# Nanobody variants against an alphaproteobacterial toxin

A loop glutamate, offering both a charged side chain and backbone hydrogen bonds, stands out in the binding site on this toxin from Alphaproteobacteria. The binder is a 117-residue nanobody. All structures here are computed, and every binding outcome is a prediction drawn from them, with nothing measured.

Target sequence: MSSGDAGPYRLAPRALDDLDDIWRFSAETWSIEQADRYIDELERVFEMIAAMPTLARERSEFTPPVRIHVHESHLIIYTIAAGYIAILRLLGGRQDWVSVLKAADL

Starting nanobody: EVQLVESGGGLVQPGGSLTLSCAASGFTFSDLDMAWYRQAPGKKRELVAFISDEGIKFYMDSVKGRFTISRDNAKNSVYLQMNSLRAEDTAVYYCAAQSVEEAEESWGQGTLVTVSS

Residues are numbered sequentially along each chain, without an antibody numbering scheme. At the start, that glutamate, target Glu72, forms a salt bridge with the nanobody's framework Arg45. CDR2 lies against target Met48, Thr54, Leu55 and Arg57, while CDR3 reaches target Arg59, Ile68, Glu72, Leu75 and Gly93. Each variant is built on and compared with the current lead, the best design so far.

## 1. S99F+E105K

In CDR3, Ser99 grazes target Val70, and Glu105 hydrogen-bonds to the backbone of target Glu72, close to its negative charge. The S99F+E105K variant's predicted affinity for the target decreases sharply. No reliable pose emerges. Lysine should relieve the charge repulsion, so side-chain bulk may be the problem, though the two changes cannot be separated.

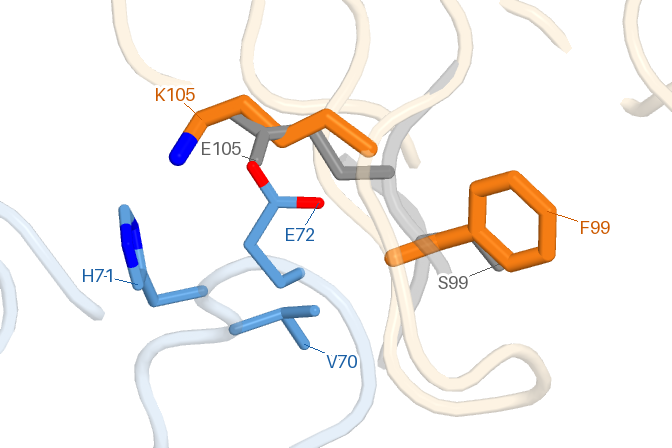
S99F+E105K overlaid on the earlier pose near target Val70, His71 and Glu72, with old side chains gray, new ones orange and target residues blue. These views use one predicted model apiece and draw its polar contacts as dashes; some don't hold up in repeat predictions, and the text doesn't count them.

## 2. E101Y

Glu101 in CDR3 forms a salt bridge with target Arg59. The predicted effect of E101Y is strongly unfavorable for binding. The nanobody can no longer be placed with confidence, plausibly because a bulky, neutral ring replaces the arginine's charge partner.

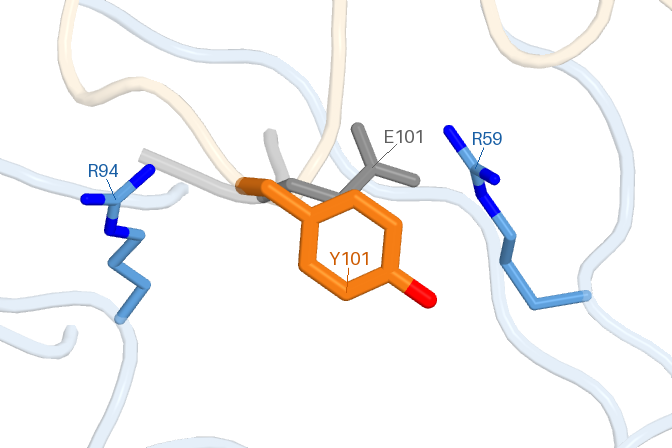
E101Y with target Arg59 and Arg94.

## 3. F50E+E101D

Phe50 in CDR2 rests on target Leu55, and binder Glu101 pairs with target Arg59. With the current lead as the baseline, F50E+E101D lowers predicted affinity. Both new residues keep those contacts, and binder Gln98 gains one with target Val70. A carboxylate against leucine is a likely cost, although the shorter acid at position 101 may contribute.

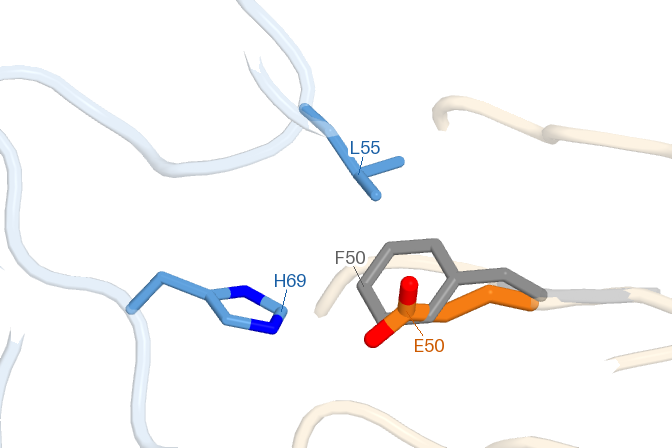
F50E with target Leu55 and His69.

## 4. F58Y+E105S

Phe58 in CDR2 touches target Met48, while binder Glu105 holds the backbone of target Glu72 despite their like charges. F58Y+E105S greatly strengthens predicted binding, and this variant becomes the current lead.

Tyr58 spreads across target Met48, Ala51 and Met52. Ser105 nestles against target Glu72, keeping a hydrogen bond to its backbone and adding one between the two main chains. Binder Lys44 and Arg45 gain salt bridges to target Asp40 and Glu41, respectively, and binder Phe50 reaches target Met48. Broader packing and relief of charge repulsion could both contribute.

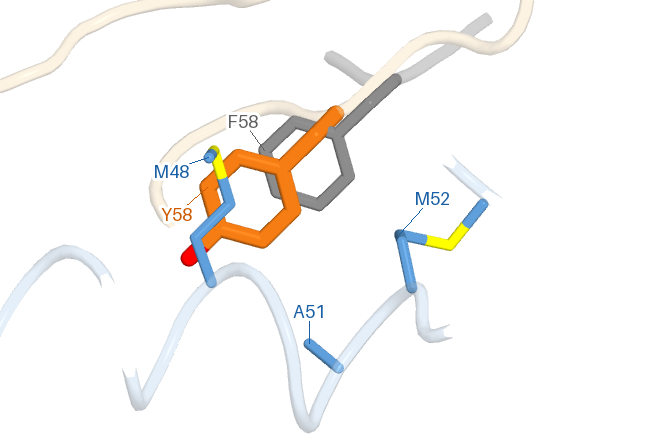
F58Y with target Met48, Ala51 and Met52.

## 5. I56M

Ile56 in CDR2 now leans on target Leu55. Against the current lead, I56M is predicted to leave binding about the same, and it is not kept. Met56 contacts target Met52 and Thr54 instead. Binder Phe50 also picks up target Met52, while binder Glu54 loses a salt bridge to target Arg57, so gains and losses may cancel.

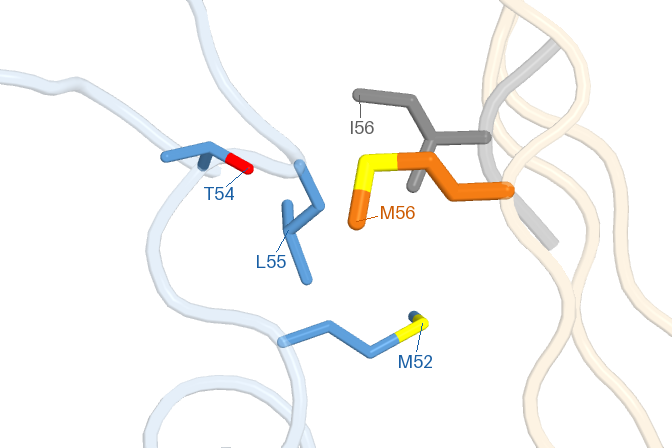
I56M with target Met52, Thr54 and Leu55.

## 6. D33S+E104R

Asp33 in CDR1 only brushes target His69, and Glu104 in CDR3 has marginal contact with target Val70 and Glu72. The D33S+E104R variant is predicted to perform better than the current lead and replaces it.

The new side chains remain just as peripheral, but binder Ser52 now meets target Leu55, and binder Gln98 meets target Val70. Removing two acids and adding a base may suit the surroundings of target Glu72 even without a new salt bridge. Neither change can be credited alone.

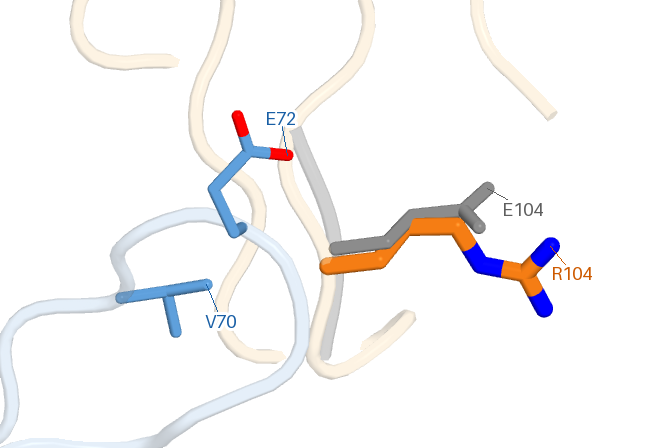
E104R with target Val70 and Glu72.

## 7. S52T

Ser52 in CDR2 sits against target Leu55. The S52T variant's computed affinity falls steeply. Thr52 hardly reaches that leucine, binder Arg45 loses its salt bridges to target Glu41 and Glu72, and binder Phe50 leaves target Met48. Binder Glu101 does regain a bridge to target Arg59 that the current lead lacks. One extra methyl group in a tight spot seems enough to shift the whole nanobody.

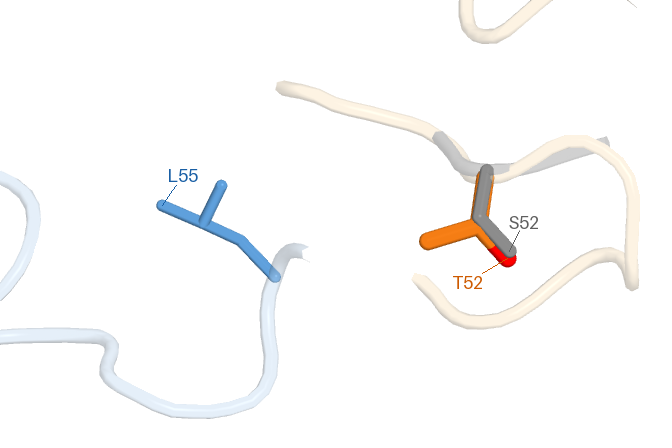
S52T near target Leu55, with the earlier binder overlaid on the new pose.

## 8. S99Y+A103R

Binder Ser99 skims target Val70, while Ala103 in CDR3 fits against target Leu75, Gly93 and Trp97. The modelled effect of S99Y+A103R is highly unfavorable for binding. There is no dependable pose to inspect. Either large side chain could crowd CDR3, and arginine also brings charge to a mostly nonpolar patch.

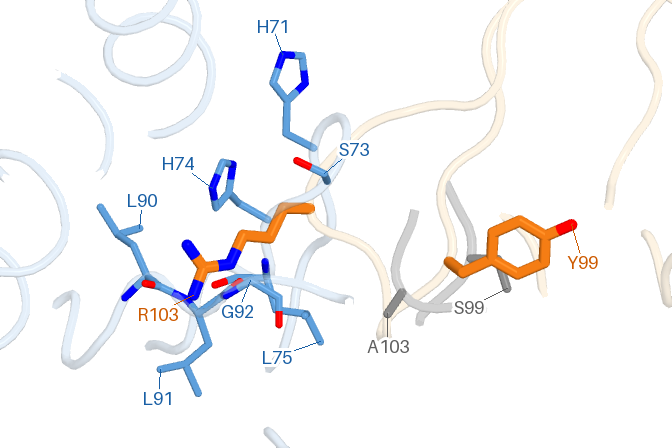
S99Y+A103R overlaid on the earlier pose near target His71, Ser73, His74, Leu75 and Leu90.

## 9. E102L

Glu102 in CDR3 makes no lasting contact with the target. Relative to the current lead, E102L raises predicted affinity, and the change is carried forward. Leu102 has no steady partner either, and binder Val100 loses its contact with target Val70, so the contacts do not explain the gain. An effect on loop shape or overall charge is possible.

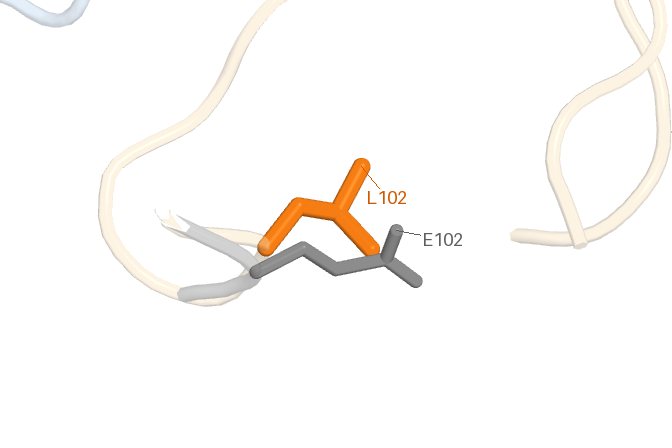
E102L, with no target residue near enough to draw.

## 10. A103T+S105Y

Binder Ala103 touches target Gly93, and binder Ser105 is hydrogen-bonded to the backbone of target Glu72. A103T+S105Y severely weakens predicted binding. The resulting complex is too uncertain to read. Tyrosine may prevent the close approach of the two backbones, or branched threonine may fit poorly against the target's glycine.

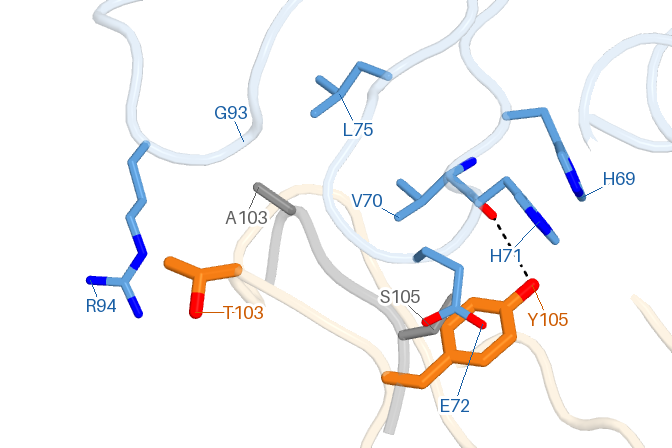
A103T+S105Y with target His71, Glu72, Leu75 and Gly93.

## 11. S52I+S99G

Binder Ser52 contacts target Leu55, and binder Ser99 lightly touches target Val70. S52I+S99G is predicted to make the nanobody a much poorer binder than the current lead. No convincing pose is found. Isoleucine branches near the backbone as threonine does and may crowd the same spot, while glycine could loosen CDR3.

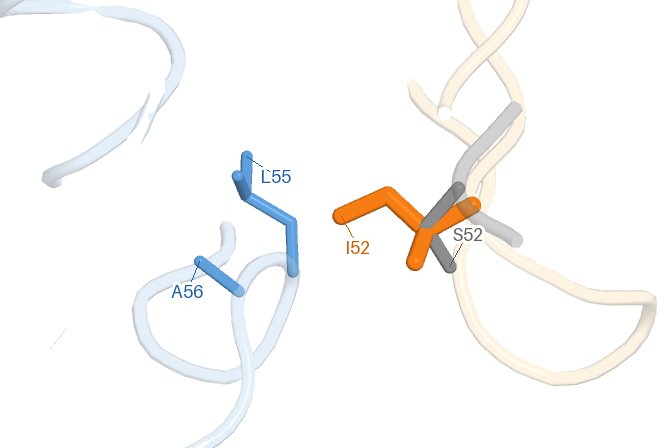
S52I overlaid on the earlier pose near target Leu55 and Ala56.

## 12. K57M+A103L

Lys57 in CDR2 just reaches target Met52, and binder Ala103 rests on target Gly93. The K57M+A103L variant is expected to perform worse than the current lead. Met57 stays marginal, whereas Leu103 contacts target Leu75, Gly93 and Trp97. The added packing does not account for the decline, which might reflect loop strain or the lost positive charge.

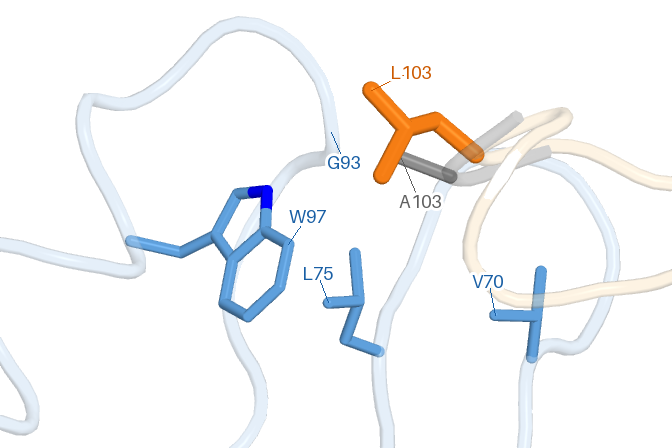
A103L with target Val70, Leu75, Gly93 and Trp97.

## 13. Y58T+A103L

Binder Tyr58 covers target Met48, Ala51 and Met52, and binder Ala103 meets target Gly93. The Y58T+A103L variant's predicted affinity decreases greatly, and its placement on the target is uncertain. The previous variant also carries A103L yet keeps a defined pose, which suggests that losing the aromatic ring does the additional harm.

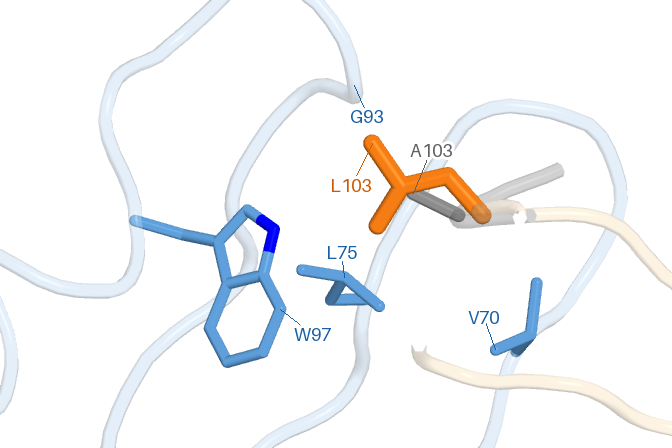
A103L beside target Val70, Leu75, Gly93 and Trp97.

## 14. F50W+S52W

Binder Phe50 lies against target Met48, Leu55 and His69, sharing the leucine with binder Ser52. The computed effect of F50W+S52W is very unfavorable for binding. The model settles on no trustworthy arrangement, probably because two tryptophans overfill the space between CDR2 and the target.

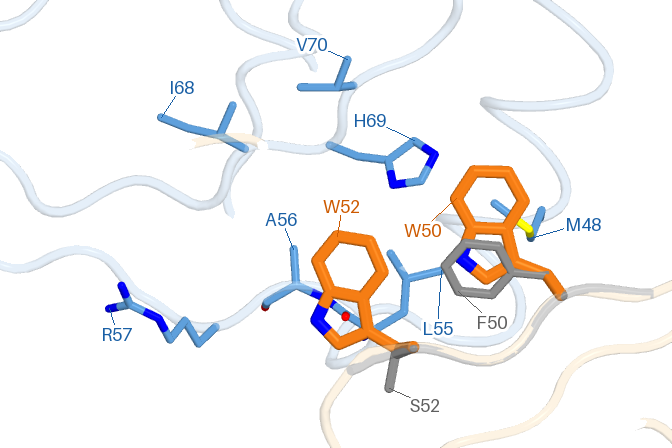
F50W+S52W overlaid on the earlier pose near target Met48, Leu55, Arg57 and His69.

## 15. I56W

In the current lead, Ile56 touches target Met52, Thr54 and Leu55. I56W keeps predicted affinity near baseline and is not adopted. Trp56 contacts only target Met52. Together with I56M, this suggests a roomy position that accepts hydrophobic side chains of different shapes.

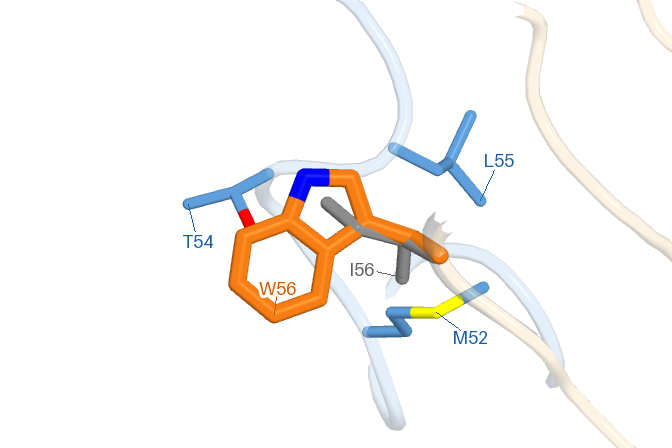
I56W with target Met52, Thr54 and Leu55.

## 16. Y58I+S99I

Binder Tyr58 spans target Met48, Ala51 and Met52, while binder Ser99 grazes target Val70. Y58I+S99I greatly weakens modelled binding.

Ile58 keeps both methionines but trades target Ala51 for Leu55, and Ile99 remains peripheral. Binder Lys44, Phe50 and Ser52 lose target Asp40, Met48 and Leu55, respectively. Binder Gln98 gains a hydrogen bond to the backbone of target Val70, and binder Ala103 reaches target Leu75. These CDR3 gains apparently cannot offset the disturbed CDR2 and framework contacts.

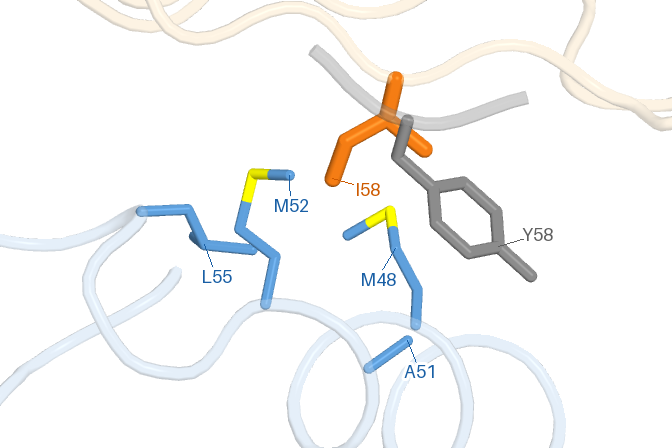
Y58I with target Met48, Ala51, Met52 and Leu55.

## 17. S52R+R104Y

Binder Ser52 abuts target Leu55, and binder Arg104 brushes target Val70 and Glu72. S52R+R104Y is predicted to leave the nanobody a far poorer binder.

Arg52 hydrogen-bonds to the backbone of target Thr54 and Leu55 and lies against target Arg57, while Tyr104 only skims target Val70. Binder Tyr58 gains target Thr54, and binder Leu47 gains target Met52. As with S52T, however, binder Arg45 loses its salt bridges and binder Phe50 leaves target Met48. The new bonds seem to come at the price of a displaced interface.

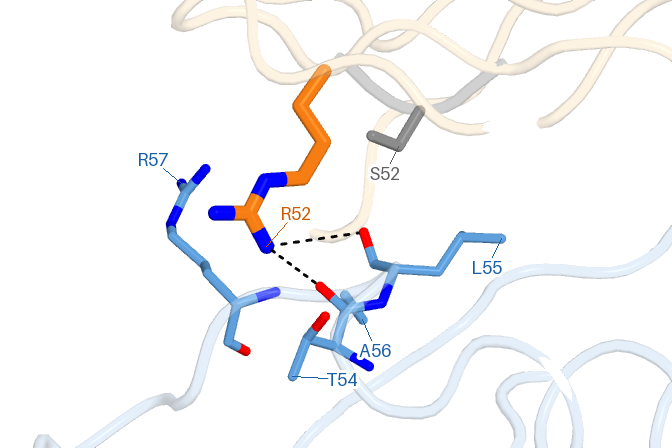
S52R with target Thr54, Leu55, Ala56 and Arg57.

## 18. S33T+S99Q

Binder Ser33 and Ser99 make faint contact with target His69 and Val70, respectively. The S33T+S99Q variant is predicted to perform far worse than the current lead.

Thr33 now grazes target Leu55, and Gln99 stays marginal. CDR3 gains contacts with target Val70 and Leu75, but binder Lys44, Arg45 and Leu47 lose target Asp40, Glu41 and Met48, respectively. Added bulk at either serine may tilt the framework away from the target.

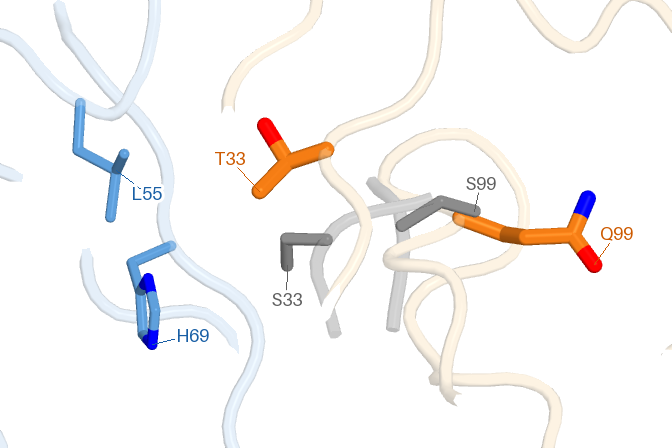
S33T+S99Q with target Leu55 and His69.

## 19. S99W+A103H

Binder Ser99 scarcely meets target Val70, and binder Ala103 sits on target Gly93. The S99W+A103H variant's expected affinity drops sharply. No pose is reliable enough to assign contacts, but two rings in place of small side chains probably keep CDR3 from seating.

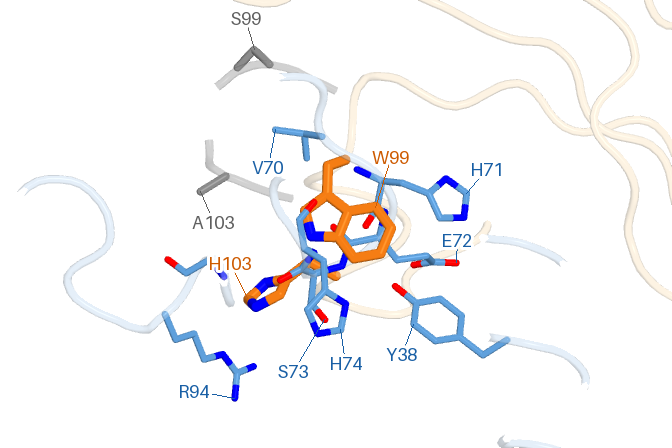
S99W+A103H overlaid on the earlier pose near target Tyr38, Val70, His71, Glu72 and Gly93.

## The best design and what the target favors

Variant 9 is the best overall. It carries D33S+F58Y+E102L+E104R+S105 in place of Glu105, and is predicted to bind far better than the start, with a confidently modelled interface.

Final sequence: EVQLVESGGGLVQPGGSLTLSCAASGFTFSDLSMAWYRQAPGKKRELVAFISDEGIKYYMDSVKGRFTISRDNAKNSVYLQMNSLRAEDTAVYYCAAQSVELARSSWGQGTLVTVSS

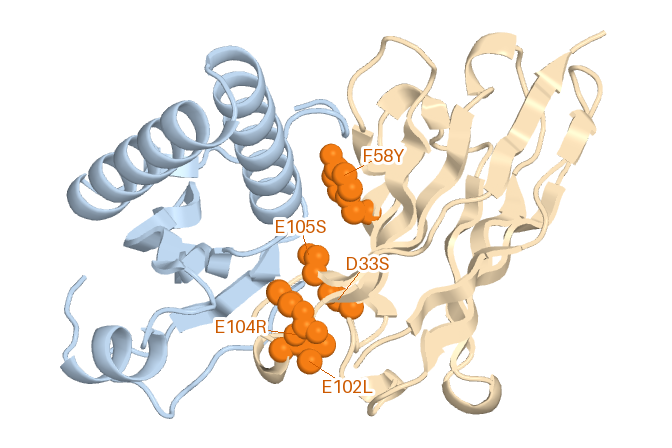
The whole final complex, with the target pale blue, the binder pale orange and the side chains that differ from the start as orange spheres.

The predictions favor aromatic cover for the hydrophobic patch formed by target Met48, Ala51, Met52 and Leu55. Binder Phe50 and Tyr58 provide it, supported by Leu47 and Ile56. Binder position 56 also accepts methionine or tryptophan, whereas position 52 favors serine, with even threonine proving costly.

Around target Glu72, they favor a small, neutral hydrogen-bonding residue at binder position 105 and fewer acids nearby. The nanobody's framework carries much of the polar interface: Lys44 pairs with target Asp40, Arg45 with target Glu41 and Glu72, and Tyr37 and Trp107 hydrogen-bond to target His71 and Glu72, respectively. These framework roles are read from the model, since no variant changes them.

In CDR3, Gln98 rests on target Val70, Val100 on target Arg59, Ile68 and Trp97, and Ala103 on target Gly93. Serine at binder position 99 and alanine at 103 appear preferable, though their replacements all come paired with other changes. The predictions argue against bulk at binder positions 52, 99, 103 and 105, tyrosine at 101, loss of the rings at 50 and 58, and local contacts gained at the expense of the framework salt bridges.